# Side-chain replacements in a minibinder against a pectin degradation protein

The target was the pectin degradation protein of Halalkalibacterium halodurans.

Target sequence: MDFELWEYPEPGIKRKLYKPGEKLMIMKVVFEEGAEGASHSHPHEQLTYCLKGDMEFTIKGKVKRIQEGEVLTIPPHAVHGAKALAPSIILDVFTPLREDLLSDTSSV

Starting binder: GSIFKSRNEAIEFALENLSDEELEEIFRRAGEEGKENGLSDRETLRVLLAKLAEAAVEEAERRNQ

Backbone model:
Amino acid sequence: MDFELWEYPEPGIKRKLYKPGEKLMIMKVVFEEGAEGASHSHPHEQLTYCLKGDMEFTIKGKVKRIQEGEVLTIPPHAVHGAKALAPSIILDVFTPLREDLLSDTSSV
Amino acid sequence: GSIFKSRNEAIEFALENLSDEELEEIFRRAGEEGKENGLSDRETLRVLLAKLAEAAVEEAERRNQ
């Protein structure tokens, strides 16, 4: 994934990866209403901040809703998926760096 | 003065209008501050968001002068 370029991983979702610092990796994700991000997991802790809208996350089978200004912690290895209940913009913050996203042959 | 209606508006402005180098530096400084001060990951996120908002205000003021 190239930095600062929009990627369209799934219908109704676009994302942009920012050039990371030393310890934090940041991604902006924009959802159309009703768009769903498929469940996945990764070893990195994820903090998700809602910049706009209304999001529903499923984390280890538990549903959590976050709205504008709220933050959600997704523990390392926790299976999680997302659904936008309204047009939404989130900021995903990972620590440590998600090196899997830094290569052209990134795994999902 | 406050140029943005909300902190989130300022944060988004920074993310979309600062250079790659400026953003990288902000991300680095926030992570370093979190480590140096023993901050939790949520506290480090708050530092990051604050730095982005501050940088947005500075950039918007430069553009208005």

All structures and binding effects here were predicted from computer models, and none was measured.

## Mutant 1: A30L and K35A

In binder helix 2, A30 grazed target L24, and K35 lay against the similarly charged target K23. The A30L/K35A variant was dropped, with worse predicted binding. L30 reached L24 properly, while A35 almost lost K23. Shortening residue 35 may have cost more contact than the relief from repulsion was worth, or leucine may have fitted poorly.

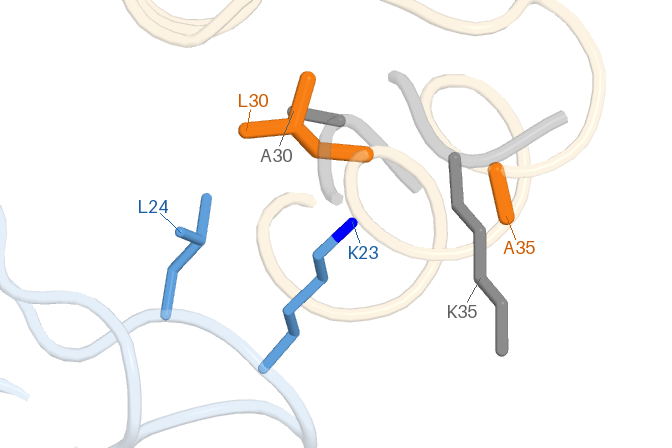
K35A and A30L beside target K23 and L24, with old side chains gray, new ones orange and target residues blue. Here and below, any dashes link polar atoms that lie close in one sampled model; some don't hold up in repeat predictions, and the text doesn't count them.

## Mutant 2: E21D and K35E

Binder E21, in helix 2, had no stable partner, and K35 still faced target K23. With E21D and K35E, affinity was predicted to increase, and this mutant became the running best. D21 formed a salt bridge with target K19, and E35 formed one with K23. Acids plausibly suited this lysine-bearing loop, though their separate contributions were unknown.

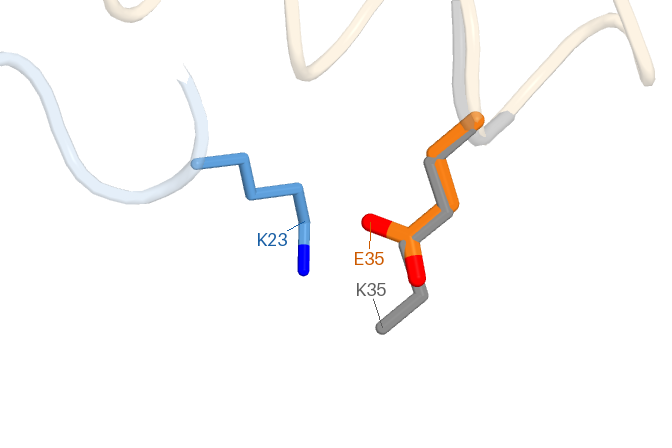
K35E beside target K23.

## Mutant 3: E24Q and D41S

Binder E24 in helix 2 was salt-bridged to target K19, and D41 in helix 3 sat against another acid, target E45. What these replacements did was boost predicted binding, so both were kept. Q24 stayed against K19 and hydrogen-bonded to the backbone of target P20. S41 hydrogen-bonded to E45 and touched target L47, probably turning a repulsion into an attraction.

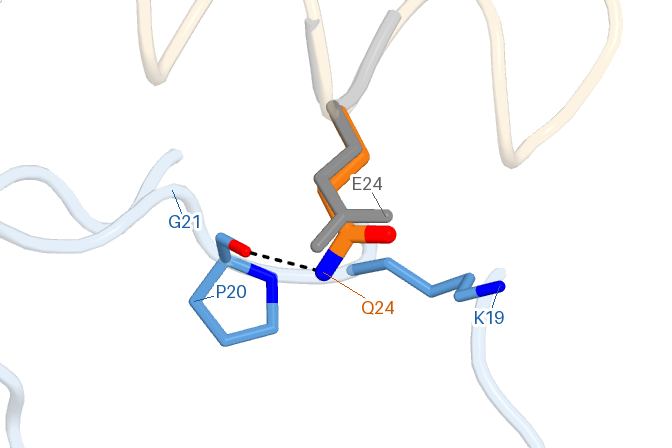
E24Q with target K19, P20 and G21.

## Mutant 4: E16D and R42E

Binder E16 in helix 1 bridged target K16 and K28 and hydrogen-bonded to Y18, while R42 in helix 3 hydrogen-bonded to target T73. The binder carrying E16D and R42E roughly matched the running best in predicted binding and was not adopted. D16 kept only the K28 bridge, and E42 touched target V71. A new bridge from binder E12 to target K52 may have compensated.

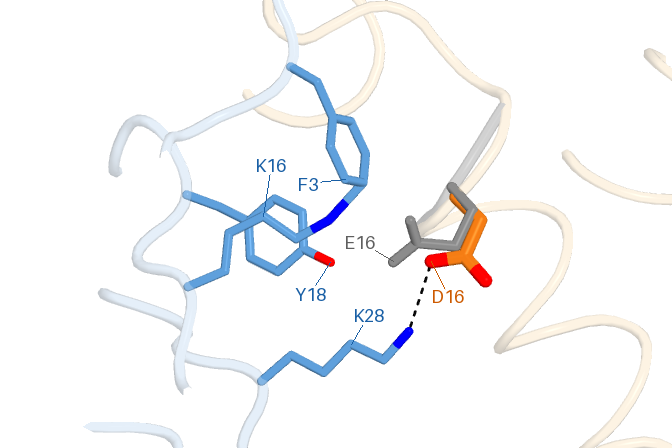
E16D with target K16, Y18 and K28.

## Mutant 5: D20P and F27L

In helix 2, binder D20 touched target K19 and the like-charged E4, and F27 rested on target Y18 and I26. As a result of D20P and F27L, predicted affinity was gained, giving a new running best. Binder P20 retained K19 with no charge to oppose E4, and L27 settled against target P20 and I26. Binder N8 and L15 gained hydrogen bonds involving backbone atoms, suggesting that the binder had seated itself a little differently.

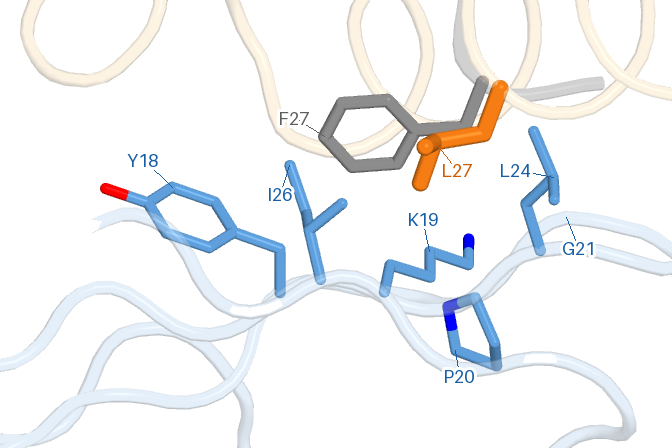
F27L with target Y18, P20 and I26.

## Mutant 6: Q24Y and T44V

Binder Q24 touched target K19 and bonded to the P20 backbone, while T44 in helix 3 leaned on target L24. In the prediction, Q24Y with T44V seemed binding-neutral, and neither was kept. Y24 spread across target K19, G21 and E22, hydrogen-bonding to E22, and V44 retained L24. One hydrogen bond had apparently been exchanged for a comparable one.

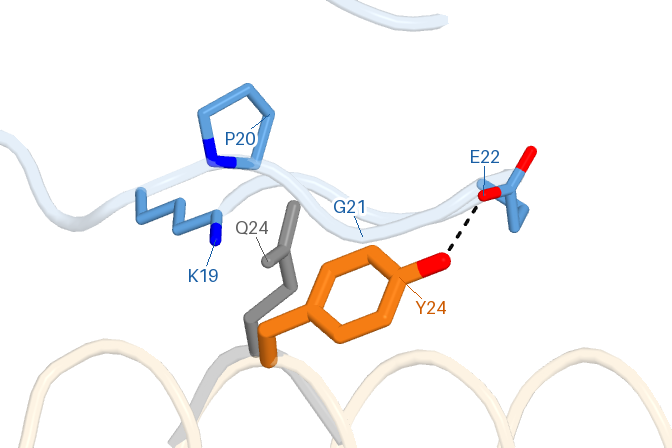
Q24Y along target K19, P20, G21 and E22.

## Mutant 7: E16D and R42V

Binder E16 held target K16, K28 and Y18, and R42 bonded to target T73. The E16D/R42V variant gave no predicted gain or loss and was set aside. D16 preserved both salt bridges, and V42 touched target L47. As in mutant 4, the hydrogen bonds to Y18 and T73 appeared dispensable.

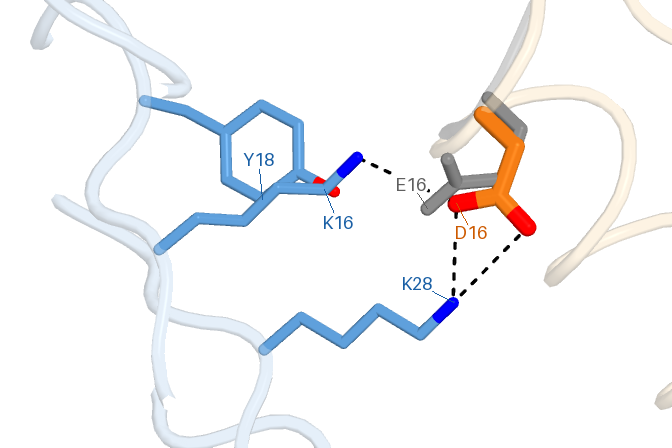
E16D facing target K16, Y18 and K28.

## Mutant 8: L15G and L45Q

Binder L15 in helix 1 nestled against target Y18 and L91, and L45 in helix 3 covered target L47 and V71. With L15G and L45Q, affinity was expected to decrease sharply, so both were rejected. G15 made only glancing contact. Q45 touched target L47 and V93 and bonded to the V93 backbone. Stripping two leucines from a nonpolar strand surface probably cost far more than that bond returned, and glycine can also destabilize a helix.

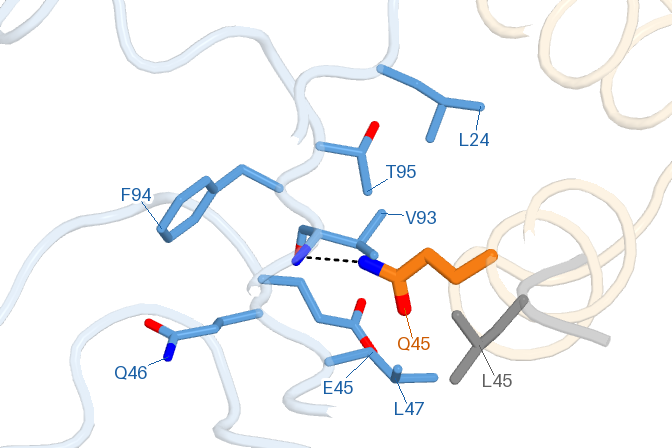
L45Q with target L47, V93 and their neighbors.

## Mutant 9: E12W and A30M

Binder E12 in helix 1 touched target L51, and A30 skimmed target L24. These replacements reduced predicted binding and were discarded. W12 lay against target I89, while M30 hardly reached L24. Hydrogen bonds from binder N8 to the target C50 backbone and from E16 to target Y18 disappeared, so the large ring may have disturbed helix 1. However, enlarging A30 had also accompanied the loss in mutant 1.

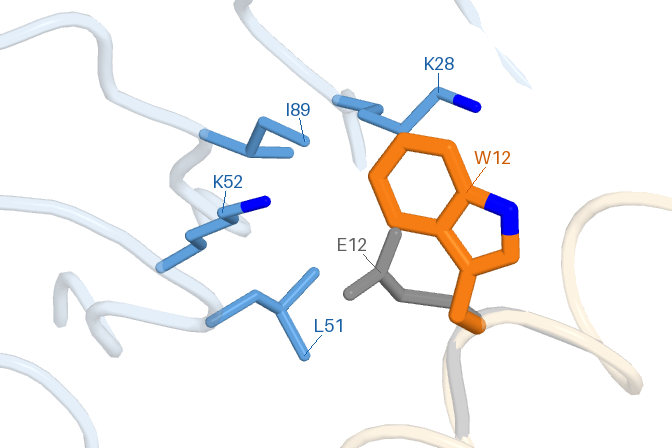
E12W among target K28, L51, K52 and I89.

## Mutant 10: N8G and D21W

Binder N8 in helix 1 hydrogen-bonded to target Y49 and the backbone of C50 and L51, and D21 paired with target K19. The binder carrying N8G and D21W was predicted to bind about as well as the running best, which stayed in place. G8 only brushed L51, and W21 found no lasting partner. New links from binder S6 to target E68 and from E12 to target K28 may have offset these losses.

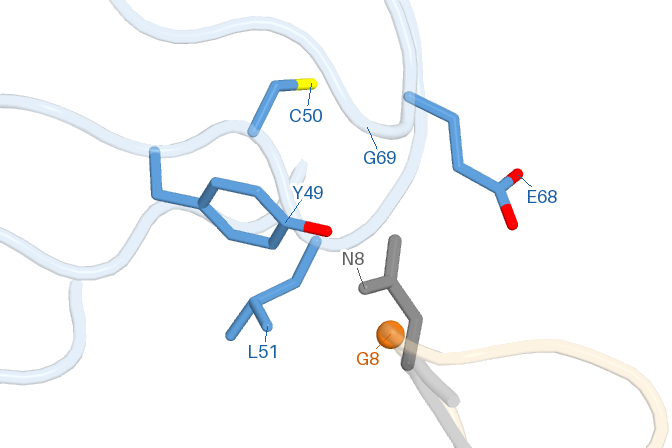
N8G beside target Y49, C50 and L51.

## Mutant 11: Q24W and L49F

Binder Q24 lay along target K19 and P20, and L49 in helix 3 met target Y49. As a result of Q24W and L49F, predicted affinity was lost, and the pair was dropped. W24 kept the backbone bond and added target G21, while F49 added target L91. Binder I11 and E12 both came away from target L51, suggesting that added bulk had shifted helix 1.

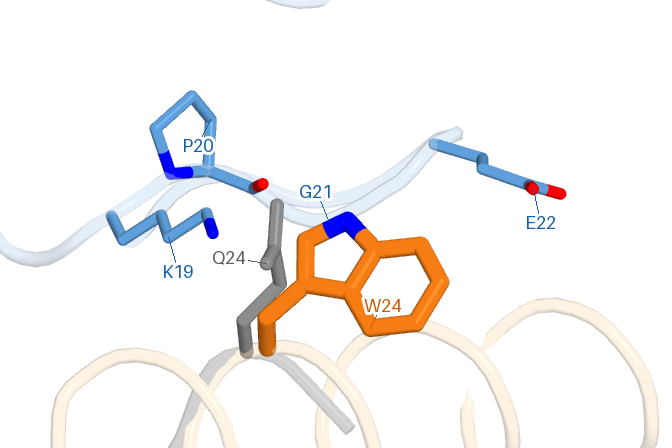
Q24W with target K19, P20, G21 and E22.

## Mutant 12: E16L and L49E

Binder E16 paired with target K16 and K28, and L49 rested on target Y49. This combination seemed to hurt predicted binding severely and was rejected. L16 had no consistent contact, while E49 remained against Y49. The likely problem was a double mismatch: a hydrocarbon could not pair with the lysines, and an acid now occupied a largely nonpolar site.

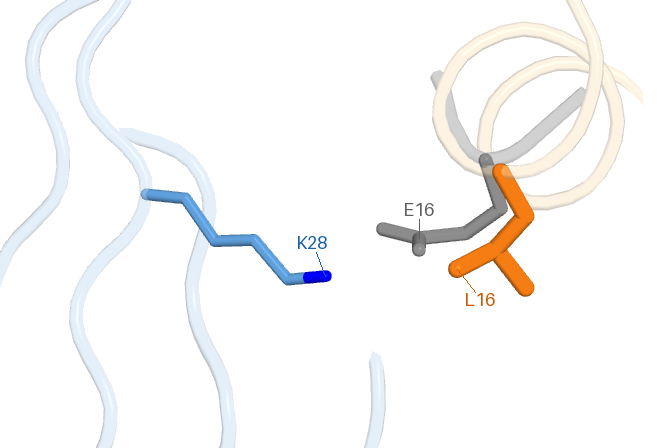
E16L near target K28, with the old binder laid onto the new pose.

## Mutant 13: L23M and L52M

Binder L23 in helix 2 touched target Y18, and L52 in helix 3 just reached target L91. The double methionine variant offered no predicted gain or loss, leaving the running best unchanged. M23 contacted target Y18 and I26, and M52 remained marginal. Both positions seemed to tolerate another flexible hydrophobic side chain of similar size.

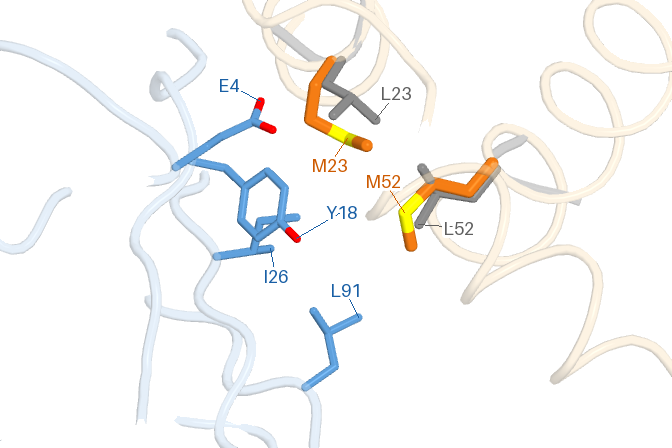
L23M and L52M with target Y18, I26 and L91.

## Mutant 14: I3Y and E16D

Binder I3, in the N-terminal loop, had no regular contact, and E16 engaged target K16, K28 and Y18. With I3Y and E16D, affinity was expected to stay put, and neither was retained. Y3 also stayed off the target, and D16 kept both lysines. Since position 3 appeared uninvolved, this was good evidence that the shorter acid sufficed.

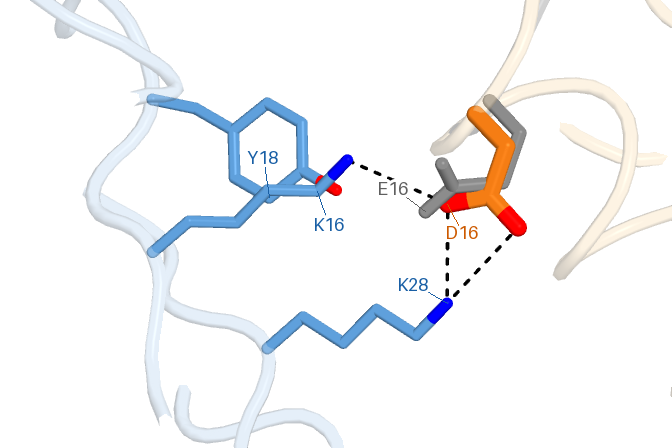
E16D alongside target K16, Y18 and K28.

## Mutant 15: Q24E and L49I

Binder Q24 bonded to the target P20 backbone, and L49 touched target Y49. These replacements left predicted binding about as it was and were not carried forward. E24 regained its bridge to target K19, and I49 stayed on Y49. That glutamate could return without evident cost hinted that D41S mattered more in mutant 3, although L49I clouded the comparison.

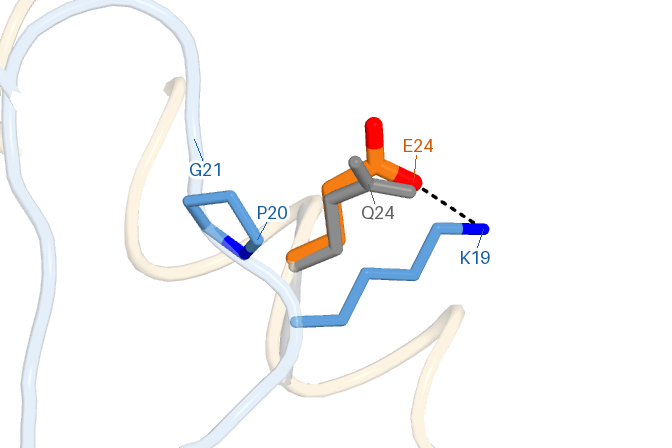
Q24E beside target K19, P20 and G21.

## Mutant 16: L15K and L27F

Binder L15 sat against target Y18 and L91, and L27 against target P20 and I26. The binder carrying L15K and L27F underperformed the running best in predicted binding and was discarded. K15 kept Y18 and L91 but brought its positive charge near target K28, while F27 touched target Y18, K19 and I26. Repulsion was a plausible cause, as was undoing one replacement from mutant 5.

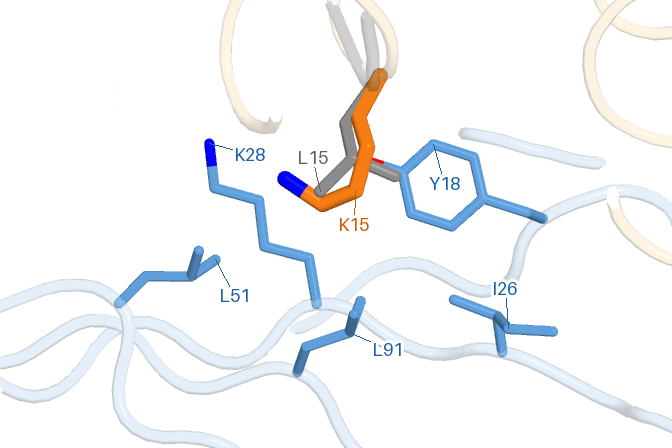
L15K among target Y18, K28 and L91.

## Mutant 17: E16D and P20E

Binder E16 bridged target K16 and K28, and binder P20 touched target K19. As a result of E16D and P20E, predicted affinity was neither gained nor lost, so the running best stood. D16 held both bridges. E20 touched target F3 and paired with K19 but also approached target E4, so attraction and repulsion may have cancelled.

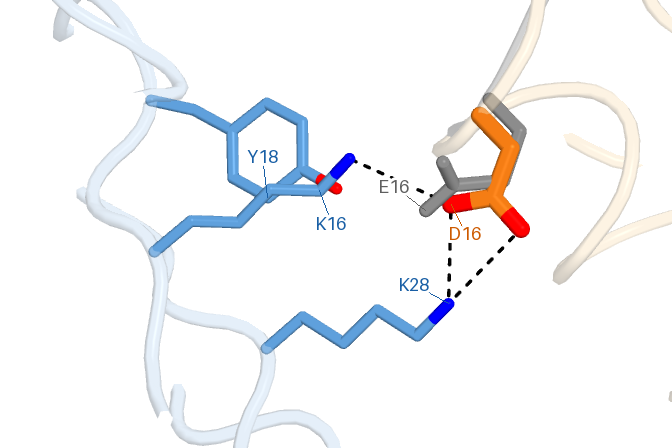
E16D near target K16, Y18 and K28.

## Mutant 18: E16D and E36R

Binder E16 contacted target K16, K28 and Y18, whereas E36 in helix 2 had no dependable partner. In the model, E16D with E36R seemed binding-neutral and was passed over. D16 again bridged both lysines, and R36 stayed clear of the target, which probably explained why reversing its charge mattered little.

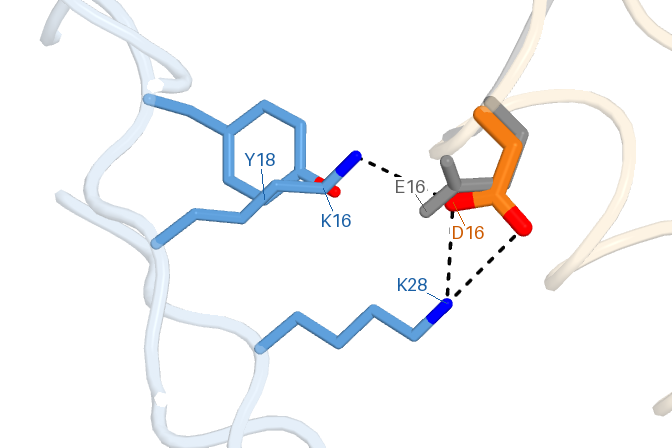
E16D opposite target K16, Y18 and K28.

## Mutant 19: E16M and L45W

Binder E16 paired with target K16 and K28, and L45 covered target L47 and V71. The E16M/L45W variant was dropped for worse predicted binding. M16 scarcely reached K28. W45 spread over target E45, Q46, L47, T73, V93 and T95, while binder S41 lost target L47. The broader contact apparently could not repay the lost salt bridges, or the ring itself fitted poorly.

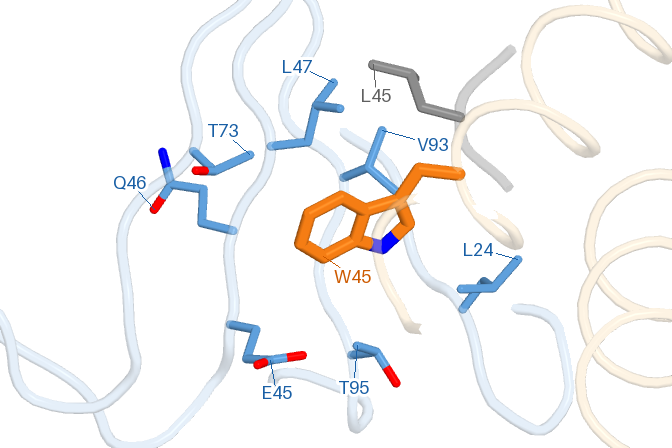
L45W with target E45, Q46, L47, T73, V93 and T95.

## The overall best design

Mutant 5 was the overall best, carrying D20P, E21D, E24Q, F27L, K35E and D41S. It was predicted to bind far better than the starting binder, with a confidently modelled interface.

Final binder: GSIFKSRNEAIEFALENLSPDELQEILRRAGEEGEENGLSSRETLRVLLAKLAEAAVEEAERRNQ

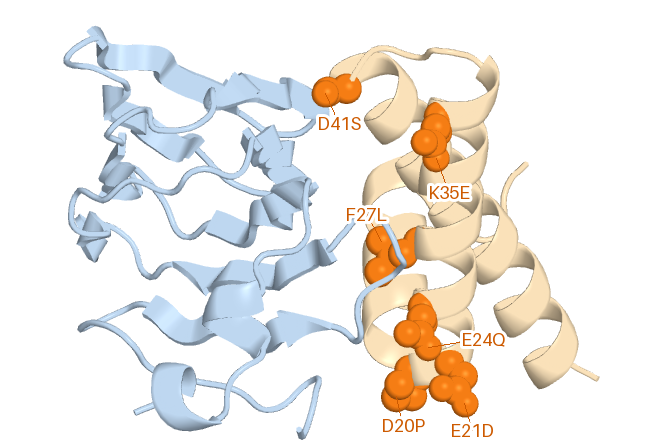
The whole final complex, with the target pale blue, the binder pale orange and side chains that differ from the start as orange spheres.

## What this target wanted from a binder

Because replacements came in pairs, individual preferences remained inferences. The predictions favored medium-sized hydrophobic side chains over the target's strands: binder L15 on Y18 and L91, L27 on I26, L45 on L47 and V71, and leucine or isoleucine at 49 on Y49. Leucine or methionine served at binder position 23.

Around that core, they favored complementary chemistry: either acid at binder 16 for target K16 and K28, glutamate at 35 for target K23, and a small neutral hydrogen-bond donor at 41 for target E45. Binder positions 20, 21, 24 and 42 accepted alternatives, and even the hydrogen bonds of N8 appeared replaceable.

The largest predicted losses came with glycine at binder 15 plus glutamine at 45, and with leucine at 16 plus glutamate at 49. The predictions therefore argued against shrinking the core leucines, making them polar or charged, or removing the acid at 16. Larger side chains at binder 12, 30, 45 and 49 also appeared only in mutants predicted to bind worse, even where they added contacts.